The target is an N-acetyltransferase domain-containing protein from Enterobacterales, and the sequence used here may be just one domain of it. The binding site lies toward its C-terminal end, across short strands, the adjoining loops and a helix. The binder is an 89-residue miniprotein.

Target sequence: MTDNDGDSPMDERISFHALRMEDDENVRYFNEVYDDAFPDYEQRTREGRGTILRAAPTFRAWVLSYQGRNAGILGGWQVGEWFYIEHFAVDNALRGQGIGKLAMDEINTRFAQVILEIDPPQDTVSRNRLAFYQGRGYVTNGVNHAHPSYKPAYQPHVLEVLSFPRRLTAAEYDAFNQQLQQVVMAEQGL

Starting binder sequence: MTKEEAKKVVKEVLIKDAGFKDPDKIEVVSVTGFSPKSKWAFAFVNYGDKKLLVELIKKELFNPKKYKQPFYYRQDYVFLVAKKLIKIN

The predicted pose of the binder on its target:
Amino acid sequence: MTDNDGDSPMDERISFHALRMEDDENVRYFNEVYDDAFPDYEQRTREGRGTILRAAPTFRAWVLSYQGRNAGILGGWQVGEWFYIEHFAVDNALRGQGIGKLAMDEINTRFAQVILEIDPPQDTVSRNRLAFYQGRGYVTNGVNHAHPSYKPAYQPHVLEVLSFPRRLTAAEYDAFNQQLQQVVMAEQGL
Amino acid sequence: MTKEEAKKVVKEVLIKDAGFKDPDKIEVVSVTGFSPKSKWAFAFVNYGDKKLLVELIKKELFNPKKYKQPFYYRQDYVFLVAKKLIKIN
């Protein structure tokens, strides 16, 4: 007897819809949420977003949906056995409803191992963001880390590296940082 | 150049090229991303009670027309000293 009934309440789940270049409506939605959710110094150009979606073999992006509605976006990169979240945002119209927690729970189910970056926890907002991820099983890595700027007008960002479900080894961090520089931040995707 | 040599070169750049007046205040805490395959490396520096970031870019990848901040050539790298102080963690 096989016992494979994995039913979950469908109305409580975040659905992941792979972003494809030919889906003009989803590409428009992704870009609108992206433009709204992230400061300019964290943004790729729209052309750069299109380039990585079309041509970067390790790049993955989704439109997230909740109860039949577009609810946000996720963009990231497969780095060995780790999924690196570059951009994750809940649709502004749906914020404050716990959707970010539901989305992160689905991300942690879908991807066995995750890397992400946050602002250093130095004020109430950044400390709350750290606590949010720590509540979802993410841990800090205690490394000095900076993300290269997306545009020449901006300086690099000092960021805290978080990982799920465990800390990175030194070798794993080095491999992630090399892929960040060589693949994620390749010039044609900026 | 080794990571330890890079720390010494960063300190030299700060003193000799960027004109930092108090060498005893300079502590190069770490250099991250420093490897043969990396395009960028970042030196995390304490200057007394202040923090700053020095970006190391491989010389062959550096376009001086794109950057408005001061930069200095040493070894196979270009050194850019950040315009703004980094927040203390």
């Amino acid at each position: 007897m096989t016992d494979n009934d994995g039913d979950s309440p469908m109305d409580e789940r975040i659905s992941f819809h792979a972003l494809r270049m030919e889906d003009d409506e989803n590409v428009r939605y992704f870009n609108e949420v992206y433009d709204d959710a992230f400061p300019d110094y964290e943004q790729r150009t729209r052309e750069g977003r299109g380039t990585i979606l079309r041509a970067a073999p390790t790049f993955r992006a989704w439109v997230l949906s909740y109860q039949g509605r577009n609810a946000g976006i996720l963009g990231g990169w497969q780095v060995g056995e780790w999924f690196y979240i570059e951009h994750f945002a809940v649709d502004n119209a749906l914020r404050g409803q716990g959707i970010g927690k539901l989305a992160m729970d689905e991300i942690n189910t879908r991807f066995a191992q995750v890397i992400l970056e946050i602002d250093p926890p130095q004020d109430t907002v950044s400390r709350n963001r750290l606590a949010f991820y720590q509540g979802r099983g993410y841990v800090t890595n205690g490394v000095n880390h900076a993300h290269p700027s997306y545009k020449p007008a901006y300086q690099p960002h000092v960021l805290e590296v978080l990982s799920f479900p465990r800390r990175l080894t030194a070798a794993e961090y080095d491999a992630f940082n090399q892929q960040l520089q060589q693949v994620v931040m390749a010039e044609q995707g900026l | 150049m080794t990571k330890e040599e890079a720390k010494k070169v960063v300190k030299e750049v700060l003193i000799k090229d960027a004109g930092f007046k108090d060498p005893d205040k300079i502590e190069v805490v770490s250099v991250t991303g420093f490897s043969p395959k990396s395009k960028w490396a970042f030196a995390f520096v304490n200057y007394g009670d202040k923090k700053l970031l020095v970006e190391l870019i491989k010389k062959e990848l550096f376009n001086p027309k794109k950057y408005k901040q001061p930069f200095y050539y040493r070894q196979d790298y270009v050194f850019l000293v950040a315009k703004k102080l980094i927040k203390i963690n």

At the outset, binder strand residues F42, F44 and L53 rest against a largely nonpolar target patch that includes A146, P148, P156 and V158. Binder W40 reaches toward the helix at target Q181. All structures and effects described here are computed, and none is measured. Mutations always refer to the binder.

## Variant 1: K39M and L53P

K39M with L53P probably leaves the binder holding the target far less tightly, according to the prediction. Binder K39 had made a backbone hydrogen bond to target Q181, and L53 had covered target A146 and P156. The variant cannot be placed reliably on the target. Proline lacks a backbone NH and tends to disrupt strands, so L53P is a plausible cause, though its effect is not separated from that of K39M.

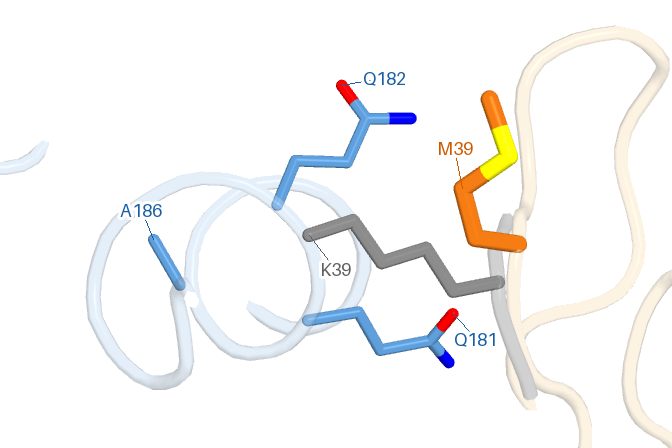
K39M is shown beside target Q181, Q182 and A186, with the old side chain gray, the new one orange and target residues blue. In every panel, a dashed line is a polar contact in that particular model; a bond that most other predictions lack is treated as absent in the text.

## Variant 2: K37M, F44H and L53F

The K37M, F44H, L53F variant is predicted to bind much worse than the starting design. Its position on the target is uncertain. Binder F44 had lain across target N144, H145, A146 and V158. Histidine is smaller and more polar, while a phenylalanine at neighboring position 53 may crowd the patch. Either could contribute, as could the loop mutation K37M.

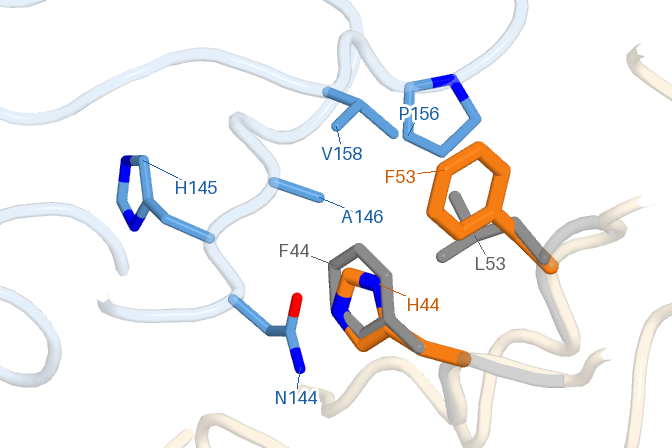
F44H and L53F are overlaid on the earlier design's pose, near target N144, H145, A146, P156 and V158.

## Variant 3: F42M

For F42M, the computed verdict on binding is essentially no change. Methionine keeps the contacts with target A146 and P156 but gives up P148. Elsewhere, binder F44 and I86 leave target V158 and W40 loses its hydrogen bond to target Q181, while binder K84 gains a backbone hydrogen bond to target Q155. A flexible nonpolar chain apparently can stand in for the ring. The starting design is retained.

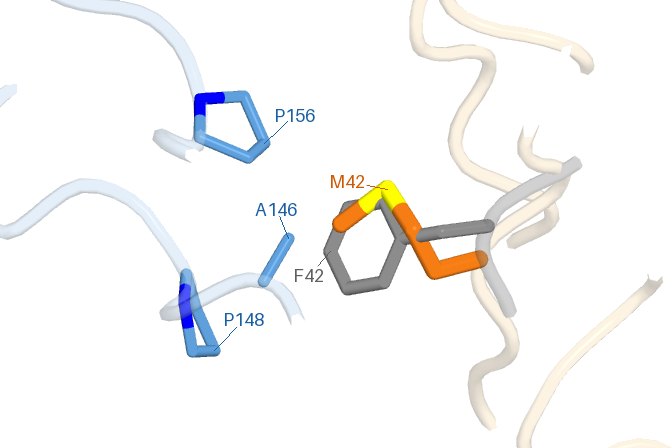
F42M is shown with target A146, P148 and P156.

## Variant 4: K37D and K87I

From K37D and K87I, little effect on affinity is expected. Binder residue 37 bonds to target Q182 through its backbone, which may be why reversing its charge is tolerated. Residue 87 trades contact with target Q122 for V158. Neither mutation is carried forward.

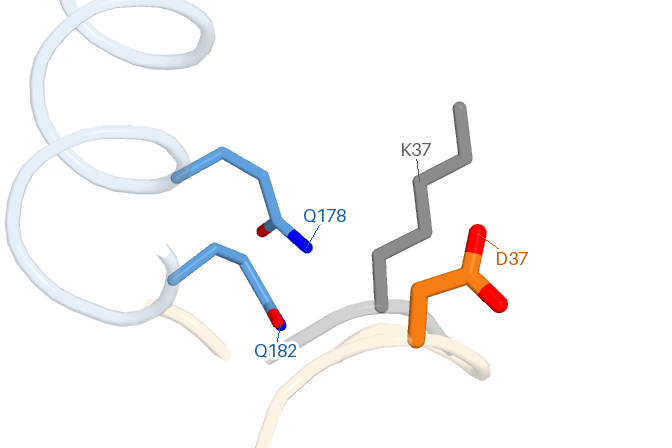
K37D is shown with target Q178 and Q182.

## Variant 5: F34L, W40Y and I88V

Together, F34L, W40Y and I88V probably tighten binding, as modelled. Binder Y40 preserves the tryptophan's contacts with target P148 and Q181, including the backbone hydrogen bond, but no longer reaches M185. Loop residues 34 and 88 make no lasting target contact before or after. The contacts therefore do not explain the gain, and no single mutation can claim it. This becomes the best design so far.

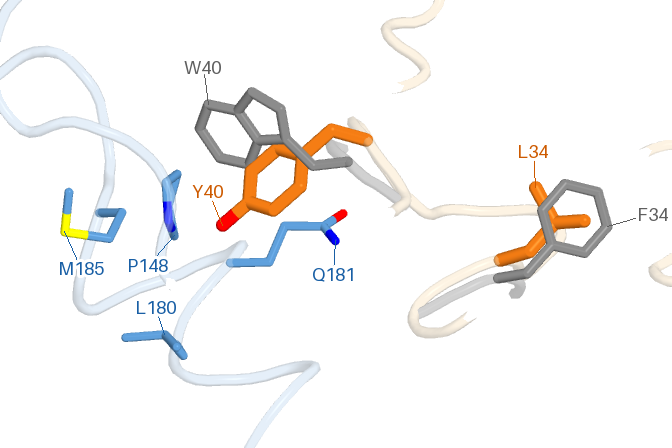
W40Y and F34L are shown with target P148, L180, Q181 and M185.

## Variant 6: F44Y, Q69Y and V88I

The F44Y, Q69Y, V88I variant binds far worse than the best design so far in the prediction. Binder Y44 forms hydrogen bonds to the backbone of target H145 and A146, but loses nonpolar contact with A146 and V158. Binder Y69 leans on target Q155 where glutamine had hydrogen-bonded, and residue 88 stays clear of the target. One reading is that new hydrogen bonds cannot repay the lost packing, although position 69 may share the cost.

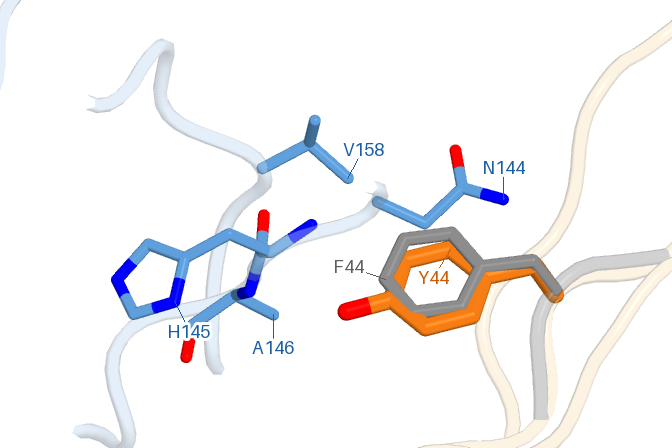
F44Y is shown with target N144, H145, A146 and V158.

## Variant 7: E55I

The predicted result of E55I is a loss of binding. On its strand, binder E55 had only grazed target P156. Isoleucine makes fuller contact there, but binder F42 loses target P148. The branched nonpolar side chain may unsettle its neighbors, so an added hydrophobic contact need not help.

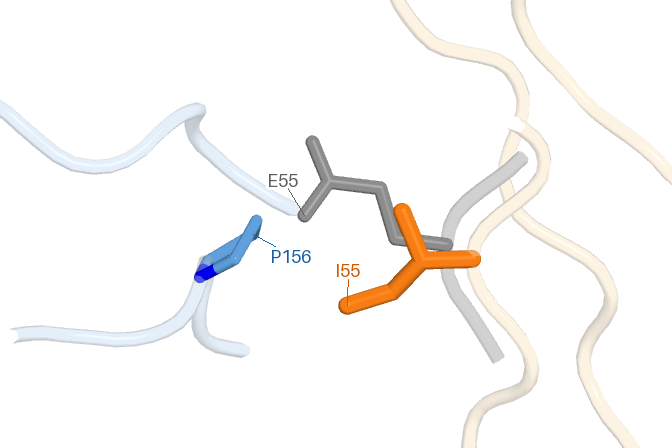
E55I is shown with target P156.

## Variant 8: K37R, K39H and F44L

The expected effect of K37R, K39H and F44L on affinity is strongly detrimental. No dependable arrangement of the complex emerges. Binder residues 37 and 39 had made backbone hydrogen bonds, which the new residues could in principle keep. Suspicion thus falls on leucine, which is nonpolar but lacks the broad face that F44 lays on the target strand.

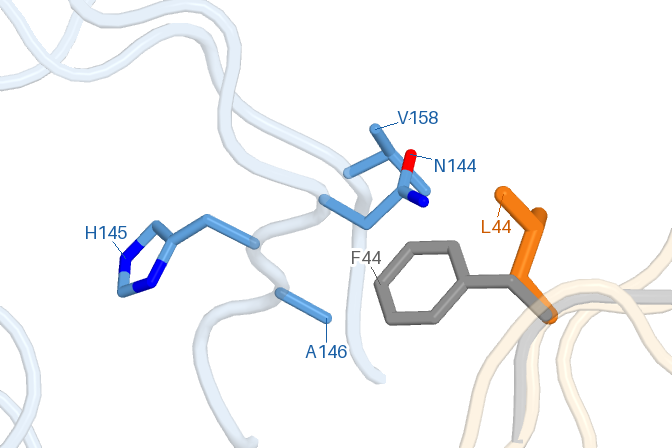
F44L is overlaid on the earlier design's pose, near target N144, H145, A146 and V158.

## Variant 9: F44M and K87E

With F44M and K87E, the binder is predicted to hold the target much less tightly. Again, its placement is unresolved. Binder K87 had merely brushed target Q122, so losing the F44 ring seems the likelier cause. Methionine, tolerated at position 42, may be too narrow and flexible here.

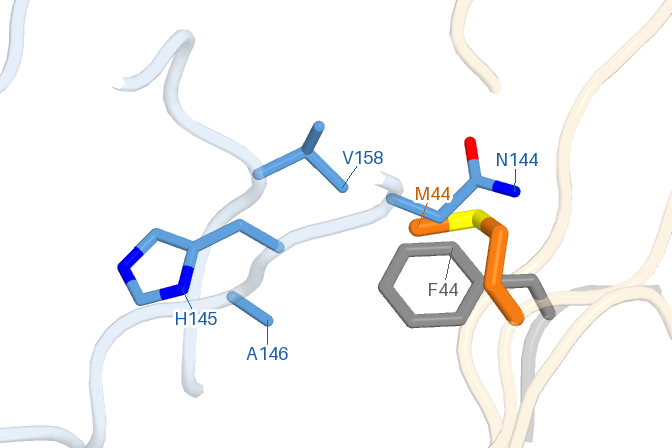
F44M is shown with target N144, H145, A146 and V158.

## Variant 10: S35N, Y40W and L85F

The S35N, Y40W, L85F variant is computed to bind worse. Tryptophan regains contact with target M185, binder residue 35 loses its faint touch on target Q178, and residue 85 has no stable contact in either form. Together with variant 5, this hints that tyrosine suits position 40, although neither comparison isolates it.

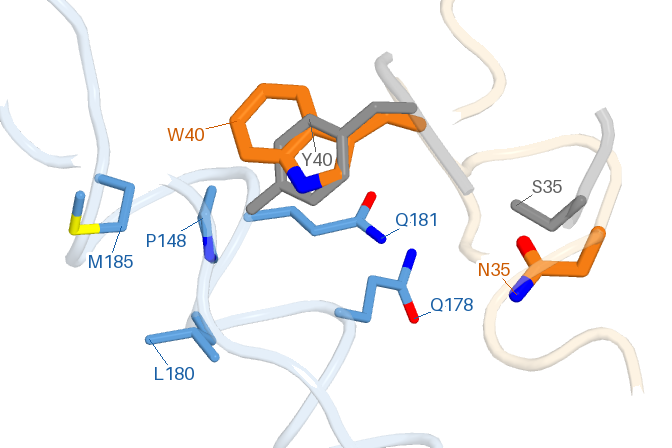
Y40W and S35N are shown with target P148, Q178, L180, Q181 and M185.

## Variant 11: F42Y, K66H and K87R

For F42Y, K66H and K87R, the prediction is a loss of binding. Binder Y42 keeps target A146 and P156 but not P148. Binder H66 stays against target P152 without the lysine's salt bridge to target E187, and R87 makes no persistent contact. Since F42M gave up P148 at no clear cost, the added hydroxyl or the missing salt bridge may matter more.

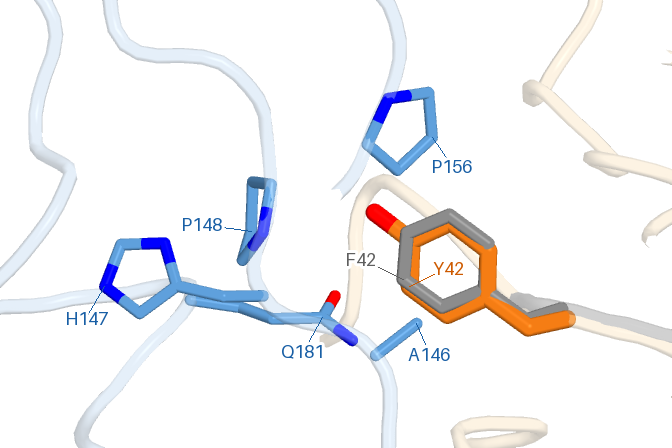
F42Y is shown with target A146, H147, P148, P156 and Q181.

## Variant 12: Y67R

Y67R is expected to have a beneficial effect on affinity. The tyrosine in this binder loop had no regular target contact, whereas arginine lightly touches target P152, G189 and L190. Binder I57 and L61 now also meet L190, and E55 settles against target P156, though K37 loses its bond to target Q182. The long, positively charged side chain may help draw the target's C-terminal tail against these nonpolar residues. This is now the best design so far.

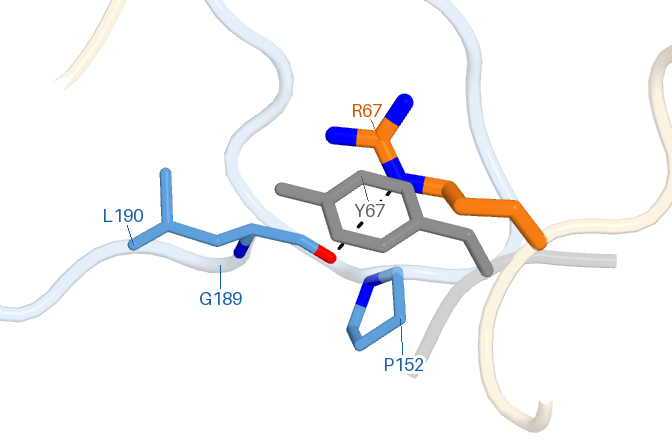
Y67R is shown with target P152, G189 and L190.

## Variant 13: E55Q and A82S

E55Q with A82S probably leaves the binder gripping more tightly in the computed complex. Their own contacts hardly change: binder residue 55 rests on target P156, and residue 82 skims target Q155. Binder K37 recovers its bond to target Q182 and R67 replaces K66 against target P152, while binder G33 loses a backbone bond to target Q181.

Glutamine removes a charge beside the proline while keeping glutamate's shape and polarity. That might explain the contrast with E55I, but A82S could also contribute. Both mutations join the best design so far.

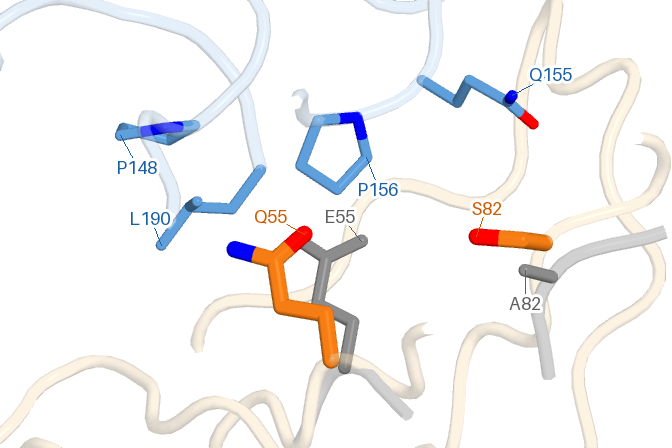
E55Q and A82S are shown with target P148, Q155, P156 and L190.

## Variant 14: G33Y, F44N and R67I

The G33Y, F44N, R67I variant is predicted to bind far worse. It finds no convincing position on the target. Asparagine removes the F44 ring, isoleucine cannot reproduce the hydrogen bond that R67 now makes to the backbone of target L190, and tyrosine adds bulk where G33 sat near target N177 and Q181. Any of these could be damaging.

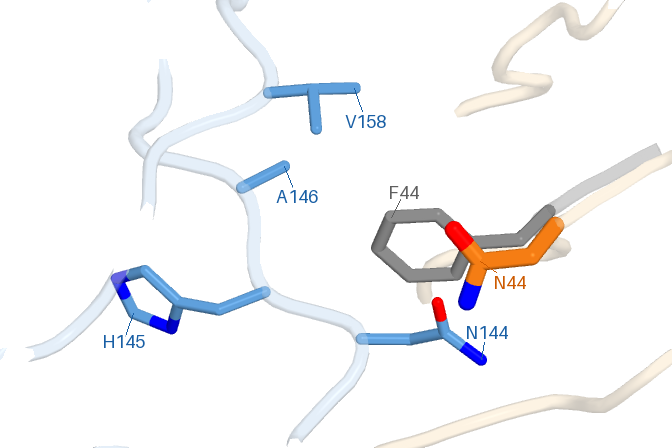
F44N is overlaid on the earlier design's pose, near target N144, H145, A146 and V158.

## Variant 15: F42L, K66E and V88I

The computed outcome of F42L, K66E and V88I is a large loss of binding. Binder L42 keeps target A146 and P156 but loses H147 and P148. E66 contacts target P152, and residue 88 drifts from target Q122. The whole binder shifts, separating its F44 from target V158, L53 from A146, and Y40 from L190. Leucine may fit less well than methionine, or E66 may be repelled by target E187.

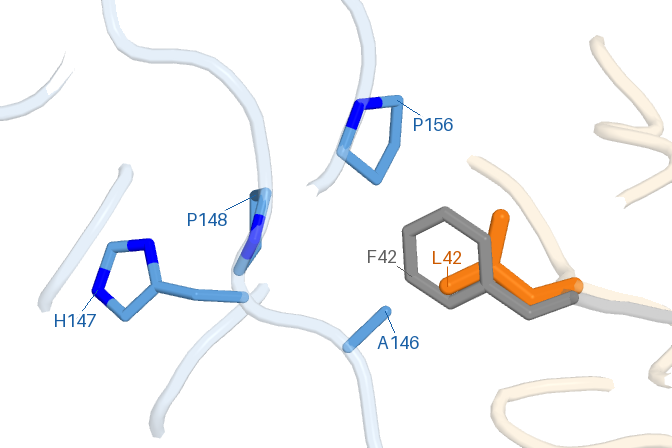
F42L is shown with target A146, H147, P148 and P156.

## The resulting design

The best design overall is variant 13, which carries F34L, W40Y, E55Q, Y67R, A82S and I88V. It is predicted to bind far better than the starting design, with a confidently modelled interface.

Final binder sequence: MTKEEAKKVVKEVLIKDAGFKDPDKIEVVSVTGLSPKSKYAFAFVNYGDKKLLVQLIKKELFNPKKRKQPFYYRQDYVFLVSKKLIKVN

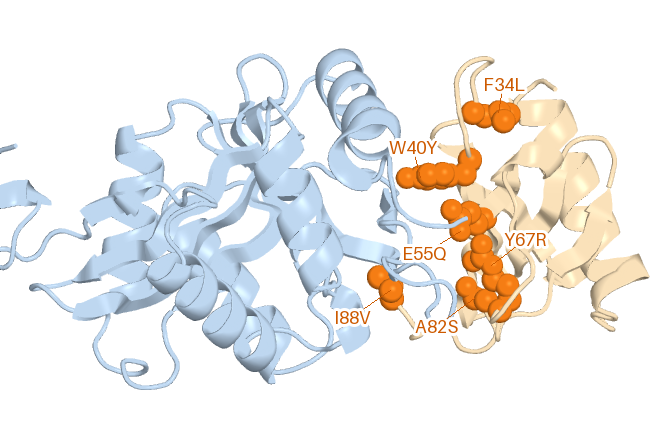
The whole final complex is shown with the target pale blue, the binder pale orange and the side chains that differ from the start as orange spheres.

## What the target wants

The predictions favor a nonpolar core of binder F42, F44 and L53 over target A146, P148, P156 and V158. Phenylalanine looks especially important at position 44: every variant replacing it fares far worse, although each carries other mutations too. Position 42 accepts methionine, while variants with tyrosine or leucine there lose ground.

Around this core, the predictions support arginine at binder position 67, reaching target P152 and L190, with nonpolar I57 and L61 also meeting L190. With less certainty, they favor tyrosine at 40 against target P148 and Q181, and glutamine at 55 beside target P156. Binder residues 37, 39 and 40 supply backbone hydrogen bonds to the target helix, and position 37 tolerates either charge.

The predictions argue against replacing F44 and against isoleucine at 55. They also suggest caution over proline in the strand at 53 and over giving up lysine at 66.